The target is a Dabb family protein from Micrococcaceae. The site considered here spans helices, β-strands and connecting loops, and the binder is a 90-residue minibinder.

Target sequence: MGETRFVRHIALFRWKEGARPDPDKVARELAAIAEGTNALHFEAGPALGLGHPTYDFAVVADFATAEDYLAYREEPNHRSYVNDVLRPAAADVAAMQIASQVSGDSRDV

Starting binder sequence: PDFAGLSPGELEAYQRREIRELIREYRARVPRLRRQMAADLRALLDSGELDPEEAEDILYDYANRLRSATSEFMIDTGWVAPGGDYNLGV

The predicted pose of the binder on its target:
């Protein structure tokens, strides 16, 4: 059995002082936007506060190809949400994409 | 920002003014944060108890604030700059 390969997008946000969005609302709205894309999986949520977290909120999303990730990034509802909600609130952003690493399918059972 | 009703010359003047203000704010903010960090660490040393965890908390807090100062400056200038549609890469 070969490894399943996908693109994993990771984005981390630190919010401006006094401009923190409601993390549950942001997670729900981003998830709803992701449903209109080719994302295989989407998760988002606030930091648990363990240790000394640099960031306040994270997005993790999986795609079958880099092309699917790039389409997600440019999807109109996603672009509007980023520009209208996330950008005004963000003090810092870090993002990267990695090749997927998936152990066998036993976890699905 | 709202660009409605601005001529091309008025828009350019607005963008130049906003960017100059952002540069001025950034130039003041970073040195202020560094001075505040040094003062907090010095106060910890003067207390007579250099607890490594307290020192680490101070360093992480200021590292985050310094990173935010630079990132906020980049985000804000990218938004107001000519042709600005700053995509956060997210």
């Amino acid at each position: 059995m070969g490894e399943t390969r996908f693109v994993r997008h990771i984005a981390l946000f630190r919010w401006k002082e006094g401009a923190r969005p409601d993390p549950d609302k942001v997670a729900r709205e981003l998830a709803a936007i992701a449903e209109g894309t080719n994302a295989l999986h989407f998760e988002a949520g606030p930091a648990l506060g363990l240790g000394h977290p640099t960031y306040d909120f994270a997005v993790v999303a999986d795609f079958a190809t880099a092309e699917d990730y790039l389409a997600y990034r440019e999807e109109p509802n996603h672009r509007s949400y980023v520009n209208d909600v996330l950008r005004p609130a963000a003090a810092d952003v870090a993002a990267m994409q990695i090749a997927s690493q998936v152990s066998g399918d036993s976890r699905d059972v | 920002p709202d660009f409605a009703g601005l001529s091309p010359g008025e828009l350019e003047a607005y963008q130049r003014r906003e960017i100059r203000e952002l540069i001025r704010e950034y130039r003041a903010r970073v040195p202020r944060l560094r001075r505040q960090m040094a003062a907090d660490l010095r106060a910890l040393l003067d207390s007579g108890e250099l607890d490594p965890e307290e020192a680490e908390d101070i360093l992480y807090d200021y590292a985050n604030r310094l990173r935010s100062a630079t990132s906020e400056f980049m985000i804000d200038t990218g938004w107001v700059a000519p042709g600005g549609d700053y995509n956060l890469g997210v």

All structures and binding effects described here are computed, and none has been measured. Each variant is made from the best design so far and compared with it, and substitutions are always in the binder.

## Variant 1: S68K, I75M, L88E

The starting design has no reliable placement on the target, so its contacts are unknown. What happens with S68K and I75M in its second helix and L88E in its C-terminal loop?

Prediction: The combination is predicted to be deleterious and is dropped. With two new charges and a more flexible hydrophobic side chain, the binder still has no clear position, so contacts cannot explain the result.

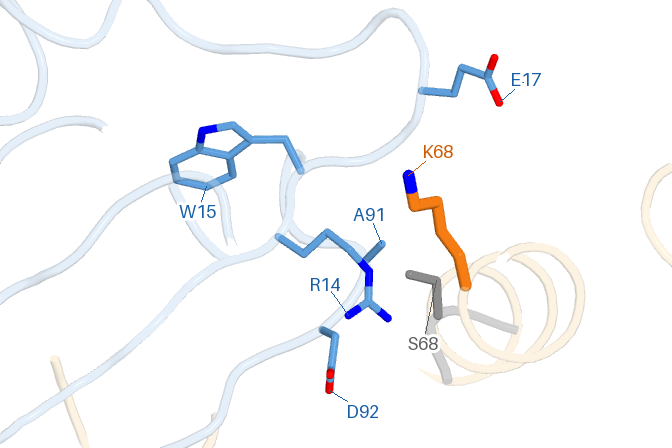
S68K near target R14, A91 and D92, with the old side chain in gray, the new one in orange and target residues in blue. Here and below, any dashes link polar atoms that lie close in one sampled model; some don't hold up in repeat predictions, and the text doesn't count them.

## Variant 2: N64Y, G89T

What if N64Y puts an aromatic ring on the second helix while G89T gives a flexible loop position a branched side chain?

Prediction: Computed binding goes down, and the starting design stays. The placement remains uncertain, and the effects of the two larger residues cannot be separated.

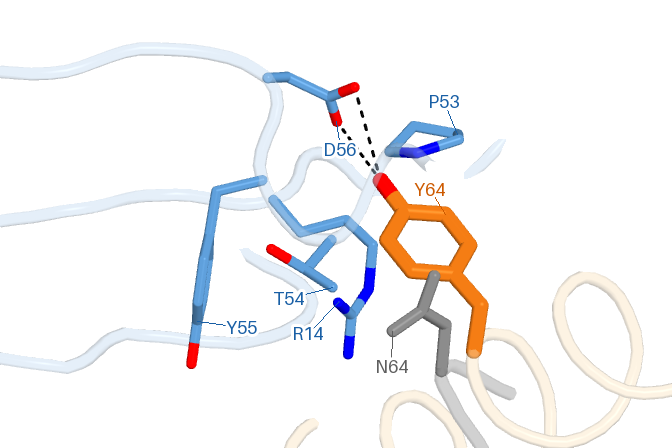
N64Y with target R14, P53, T54 and Y55.

## Variant 3: W79E

How does the binder fare when W79E alone trades a large aromatic residue in the second helix for an acid?

Prediction: It is less likely to bind, by the model, and W79 is retained. Losing nonpolar surface or adding charge could be responsible, but there is no dependable complex in which to check.

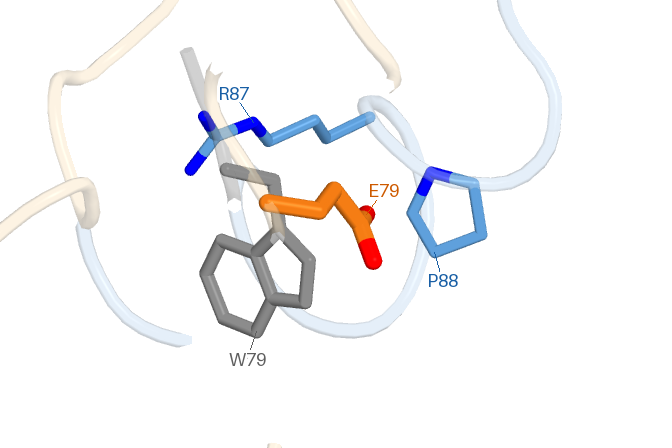
W79E beside target R87 and P88.

## Variant 4: D57P, E72D, W79M

What comes of changing the second helix with a proline at D57P, a shorter acid at E72D and a flexible nonpolar chain at W79M?

Prediction: Predicted binding is reduced, and the set is discarded. The binder again finds no settled position. Proline often disrupts helices, though nothing here isolates its effect.

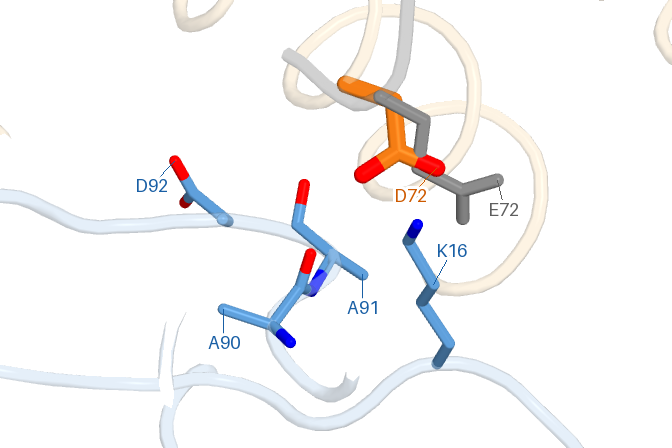
E72D near target K16, A91 and D92.

## Variant 5: Y60L, L88D

What is the effect of removing a ring from the second helix with Y60L while making a loop leucine acidic with L88D?

Prediction: The pair is predicted to be deleterious and is left behind, with the placement still unresolved. Both variants with an acid at binder position 88 fare worse, which hints at a nonpolar preference, although each carries other substitutions.

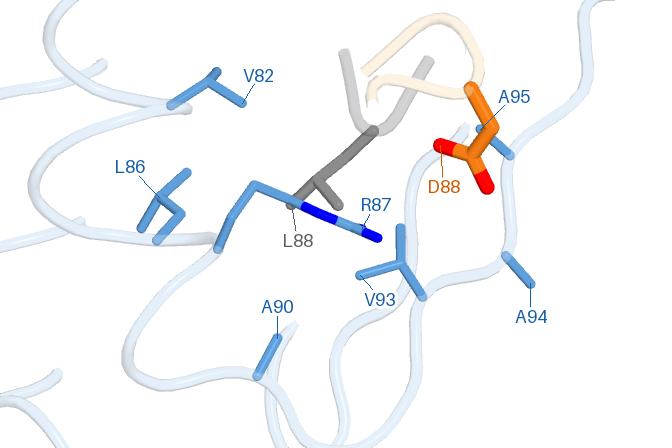
L88D among target V82, L86, R87 and V93.

## Variant 6: D2N, L50F, N87D

What happens in the binder's loops when D2N removes an acid, L50F adds a ring and N87D introduces an acid near the C terminus?

Prediction: The modelled interface improves, and this becomes the best design so far. The binder now has a well-defined position, in which its D87 forms a salt bridge with target R73, despite the like charge of target E74 nearby. Binder N2 and F50 make no lasting contact. The new charge pair is a plausible cause, but the three substitutions arrive together.

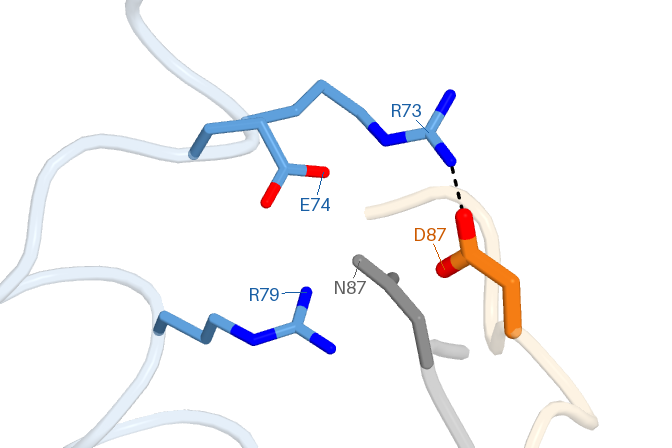
N87D with target R73, E74 and R79.

## Variant 7: E56D, D87S, G89A

Binder E56 grazes target H52, binder D87 pairs with target R73, and binder G89 lightly brushes target H9, Y69, R73, A95 and Q97. What do E56D, D87S and G89A do together?

Prediction: Computed binding goes down sharply, and the variant is set aside. The model can no longer place the binder reliably. Losing the salt bridge may contribute, as may shortening the helix acid or restricting the loop by replacing glycine.

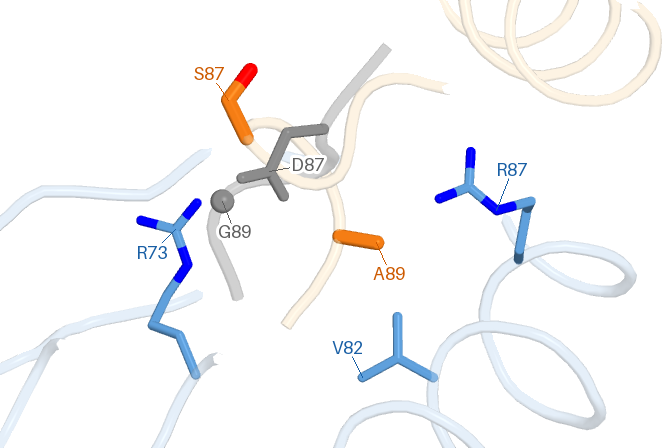
G89A and D87S, with the variant laid onto the earlier design's pose, near target R73, V82 and R87.

## Variant 8: W79Y, P82H

Late in the second helix, binder W79 rests against target N83 and R87, while binder P82 has no regular partner. What follows from W79Y and P82H?

Prediction: Predicted binding is greatly improved, and both substitutions carry forward. Binder Y79 keeps the same neighbours, and H82 makes no consistent contact. Elsewhere, binder D76 switches its salt bridge from target K16 to R87, and binder Y86 gains a backbone hydrogen bond to target N83. Hydrogen bonds from binder D57 to target H52 and from binder R67 to target Y55 disappear. The smaller ring, the removal of proline or both may let the binder settle differently.

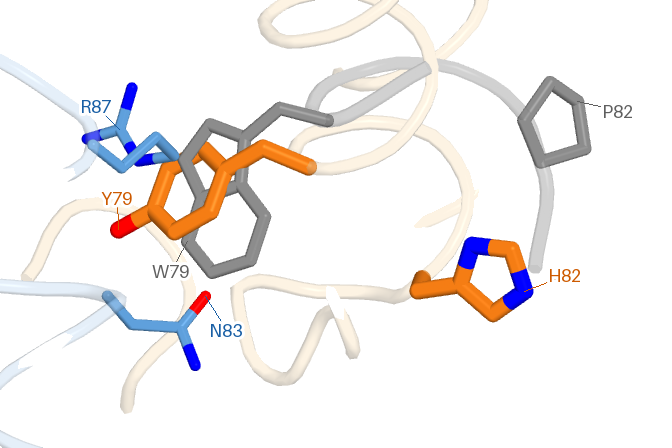
W79Y and P82H with target N83 and R87.

## Variant 9: A55V, L66I, D76E

Binder D76 pairs with target R87, whereas A55 and L66 on the same binder helix have no stable target contact. How do A55V, L66I and D76E fare?

Prediction: The set is predicted to be beneficial and is kept. Binder E76 preserves the salt bridge. Binder N64 gains a backbone hydrogen bond to target R14, although binder R67 also comes near that like charge. The longer acid may reach target R87 more comfortably, but its contribution is not isolated.

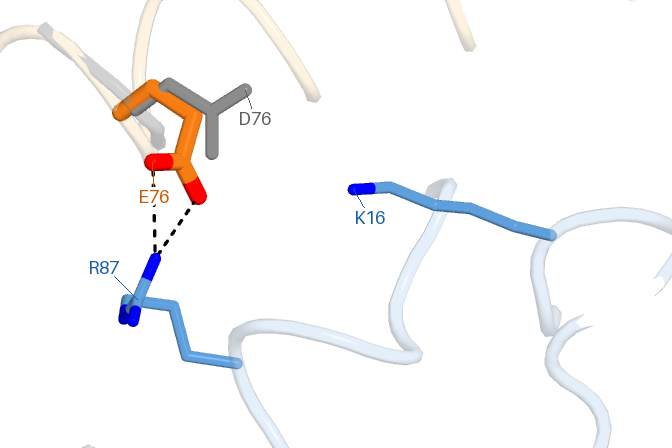
D76E with target K16 and R87.

## Variant 10: Y62Q

Binder Y62 lies in the second helix without a persistent target partner. What does Y62Q, which exchanges its ring for a polar amide, do?

Prediction: Computed binding goes up, making this the best design so far. Q62 has no persistent partner either, so the contacts do not explain the gain.

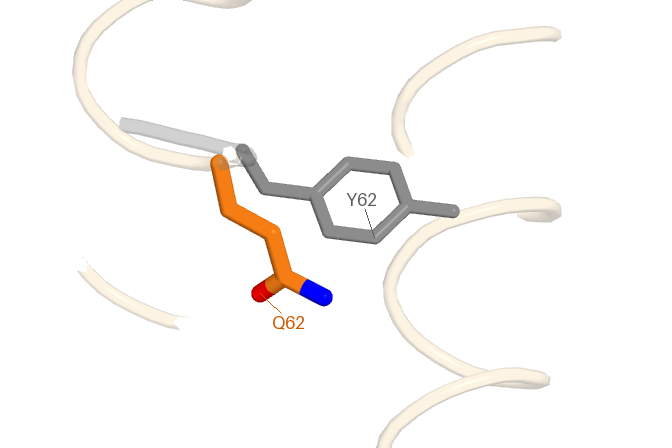
Y62Q, with no target residue close enough to be drawn.

## Variant 11: E56N, E72Y, I75A

Binder E56 touches and hydrogen-bonds to target H52. Binder E72 lies against target K16 and A91, and binder I75 against target R87 and V93. What results from E56N, E72Y and I75A?

Prediction: The variant is much less likely to bind, by the model, and is dropped. It loses its defined position. Removing two acids and trimming a hydrophobic side chain may undermine several points along the helix at once.

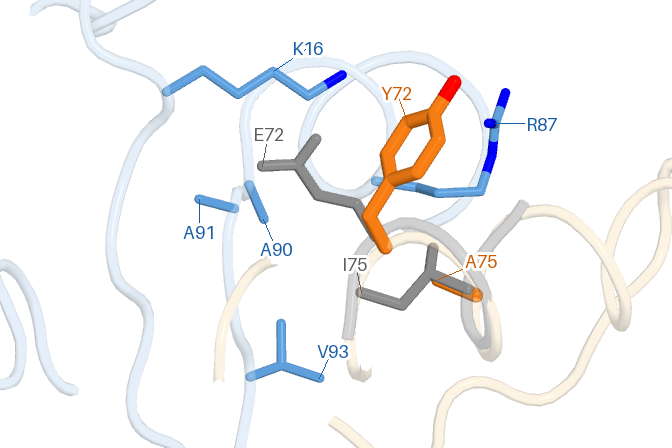
E72Y and I75A near target K16, R87, A91 and V93.

## Variant 12: E56Q, Y60R, E72D

Binder E56 and Y60 both meet target H52, Y60 also touches target T54, and binder E72 leans on target K16 and A91. What about E56Q, Y60R and E72D?

Prediction: The modelled interface deteriorates markedly, and none is kept. Binder R60 touches and hydrogen-bonds to target H52, and binder D72 forms a salt bridge with target K16. However, binder Q56 loses steady contact, the packing from positions 60 and 72 against target T54 and A91 goes, and binder N64 loses its hydrogen bond to the backbone of target P53. The new polar bonds apparently fail to make up for the lost fit.

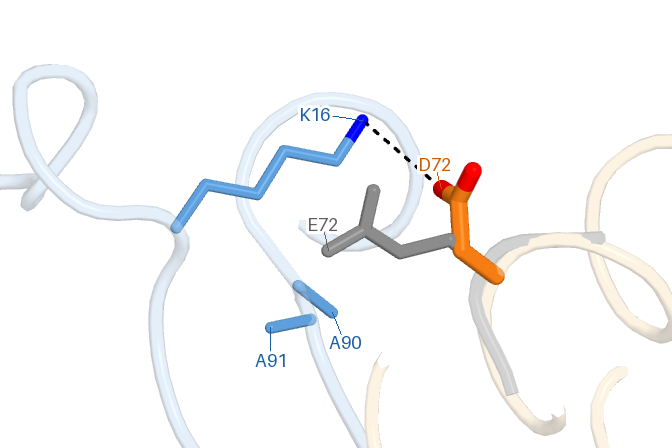
E72D beside target K16, A90 and A91.

## Variant 13: E76Q

Binder E76 forms a salt bridge with target R87. What happens when E76Q substitutes a neutral amide of similar size?

Prediction: Predicted binding is strongly reduced, so E76 stays. Q76 hydrogen-bonds to target R87 in place of the salt bridge, and binder N64 loses its backbone hydrogen bond to target R14. Because this lone substitution nearly preserves shape, it suggests that the negative charge itself matters.

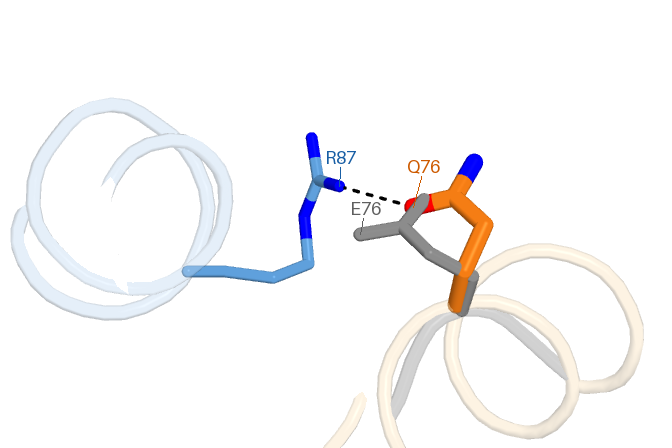
E76Q next to target R87.

## Variant 14: N64S, S68T, E76L

Binder N64 hydrogen-bonds to target R14 and the P53 backbone. Binder S68 bonds to target R14 and touches A91, while binder E76 pairs with target R87. How does the design respond to N64S, S68T and E76L?

Prediction: The combination is predicted to be highly deleterious and is discarded. No reliable complex emerges. Losing the acid at position 76 fits the E76Q result, though the two substitutions near target R14 may add to the cost.

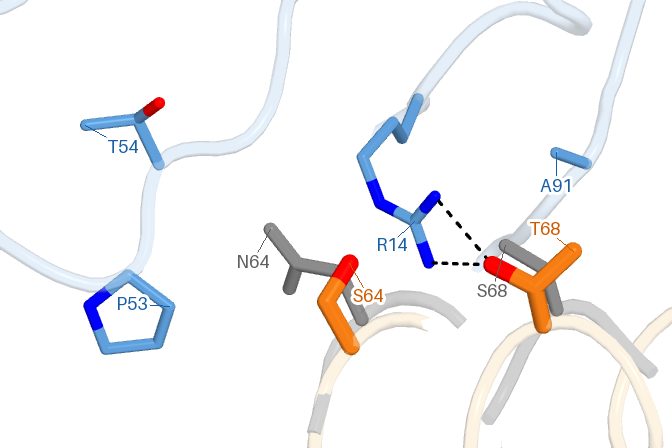
N64S and S68T with target R14, P53, T54 and A91.

## Variant 15: Y60F, D87E

Binder Y60 sits against target H52 and T54. Binder D87 pairs with target R73 and touches R79, close to E74. What do the conservative substitutions Y60F and D87E bring?

Prediction: Computed binding goes down, and the pair is not adopted. Binder E87 forms salt bridges with both target R73 and R79, still near E74, but binder F60 touches only target H52. Binder N64 loses its backbone bond to target R14, and binder Y79 its contact with target N83. These losses may outweigh the added salt bridge.

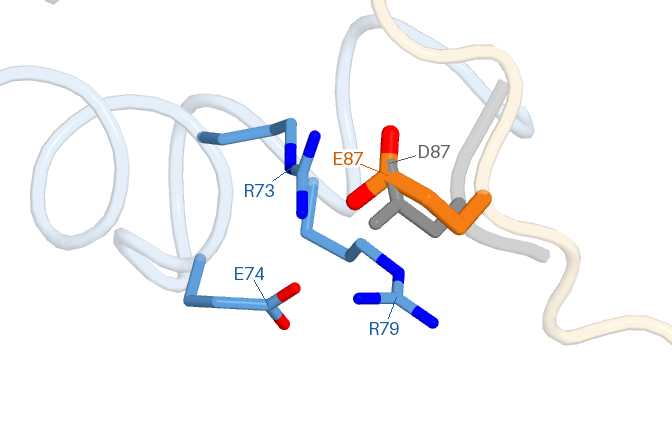
D87E among target R73, E74 and R79.

## Variant 16: P1V, S68D

Binder P1 has no lasting target contact, while binder S68 hydrogen-bonds to target R14 and rests on A91. What is the effect of P1V with S68D?

Prediction: The variant is less likely to bind, by the model, and is dropped. Binder V1 remains unengaged. Binder D68 touches target R14 and A91 and forms a salt bridge with R14, but it lies near the acidic target D92. Binder N64 loses its backbone bond to target R14 and its bond to the P53 backbone. Repulsion and a disturbed hydrogen-bond network are plausible causes.

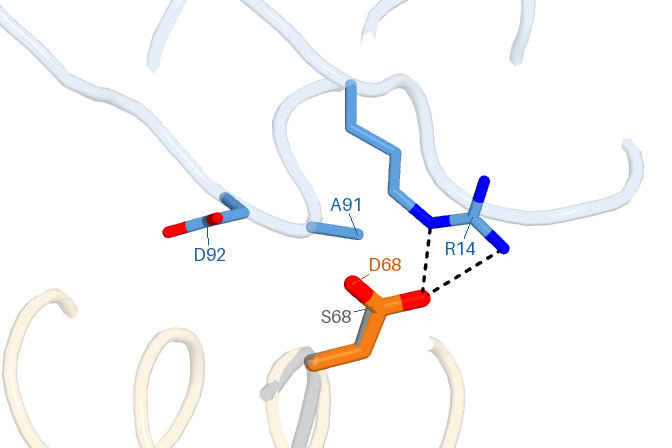
S68D with target R14, A91 and D92.

## Variant 17: E76W

What if E76W alone puts a bulky aromatic residue in place of the binder acid that pairs with target R87?

Prediction: Predicted binding is severely reduced, and E76 is retained. The binder's position becomes uncertain. Tryptophan can stack against arginine, but here it seems a poor replacement for a charge pair, in line with E76Q.

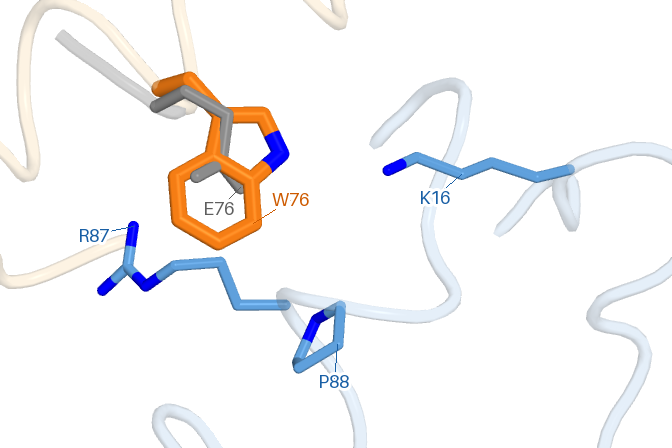
E76W near target K16, R87 and P88.

## Variant 18: R67G, Y79N, Y86S

Binder R67 forms a salt bridge with target D92, binder Y79 lies against target N83 and R87, and binder Y86 makes a backbone hydrogen bond to target N83. What follows when R67G, Y79N and Y86S make all three smaller?

Prediction: Computed binding goes down steeply, and the set is rejected. The model finds no dependable placement. Losing a charge pair and aromatic packing could explain this, and glycine may also loosen the helix.

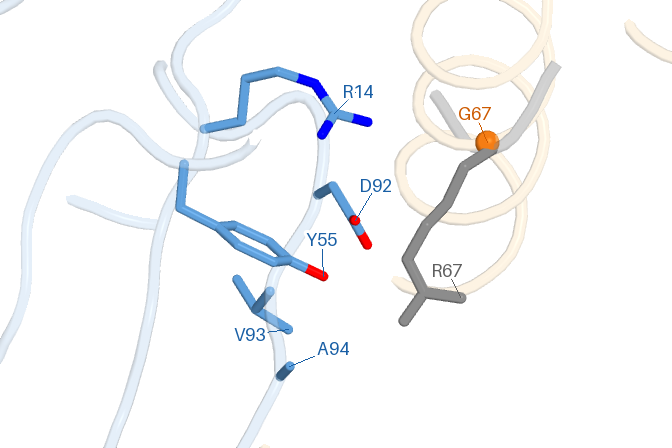
R67G, with the variant laid onto the earlier design's pose, near target R14, Y55 and D92.

## Variant 19: L88V

In the C-terminal loop, binder L88 nestles against target V82 and V93. How does L88V, still hydrophobic but one carbon smaller, compare?

Prediction: The modelled interface deteriorates greatly, and L88 stays. Binder V88 touches target V82 but no longer V93, and binder Y79 loses contact with target N83. Leucine's reach appears necessary to span this nonpolar patch.

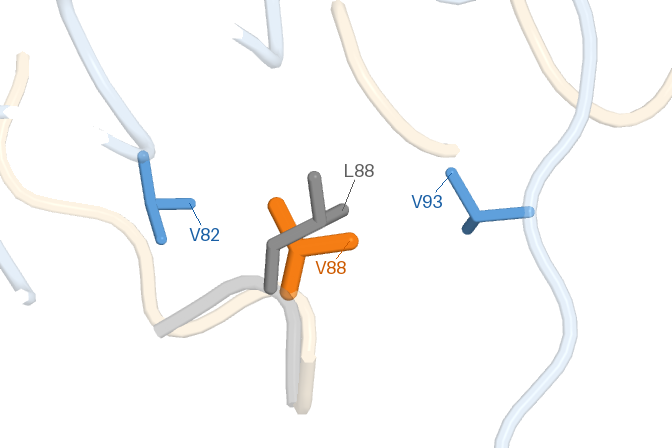
L88V beside target V82 and V93.

## What does this target want from a binder?

The best design overall is variant 10, which carries D2N, L50F, A55V, Y62Q, L66I, D76E, W79Y, P82H and N87D. Its predicted binding is greatly improved over the start, and its interface is modelled with confidence.

Final binder sequence: PNFAGLSPGELEAYQRREIRELIREYRARVPRLRRQMAADLRALLDSGEFDPEEVEDILYDQANRIRSATSEFMIETGYVAHGGDYDLGV

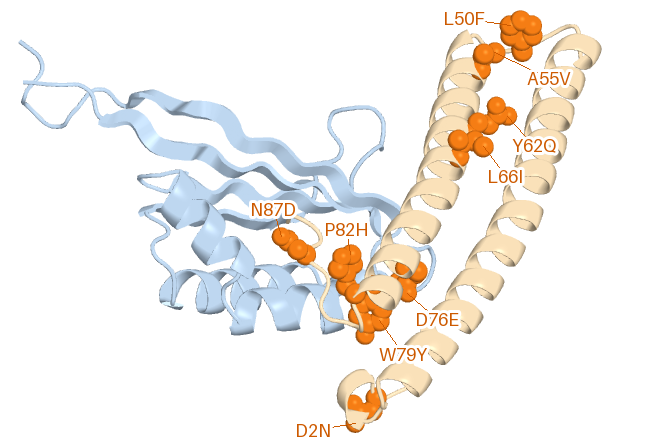
The whole final complex, with the target in pale blue, the binder in pale orange and side chains that differ from the start as orange spheres.

The predictions favor an interface carried by the binder's second helix and C-terminal loop. Single substitutions give the clearest evidence at the interface: an acid at position 76 to pair with target R87, and leucine at 88 to span target V82 and V93.

With less direct support, they favor tyrosine at binder position 79 against target N83 and R87, and aspartate at 87 facing target R73. Along the helix, the preferred model has binder E56 and Y60 at target H52, neutral polar N64 and S68 at target R14, R67 and S71 at target D92, E72 at target K16 and A91, and hydrophobic I75 at target R87 and V93. In the loop, binder D85 pairs with target R79, and binder V90 fits against target A11, F13, V82 and V93, though neither is varied.

The predictions disfavor neutralizing position 76, shortening 88 or making 79 acidic. They also caution against adding a salt bridge at the expense of existing packing and hydrogen bonds, or where it brings a binder acid close to target D92.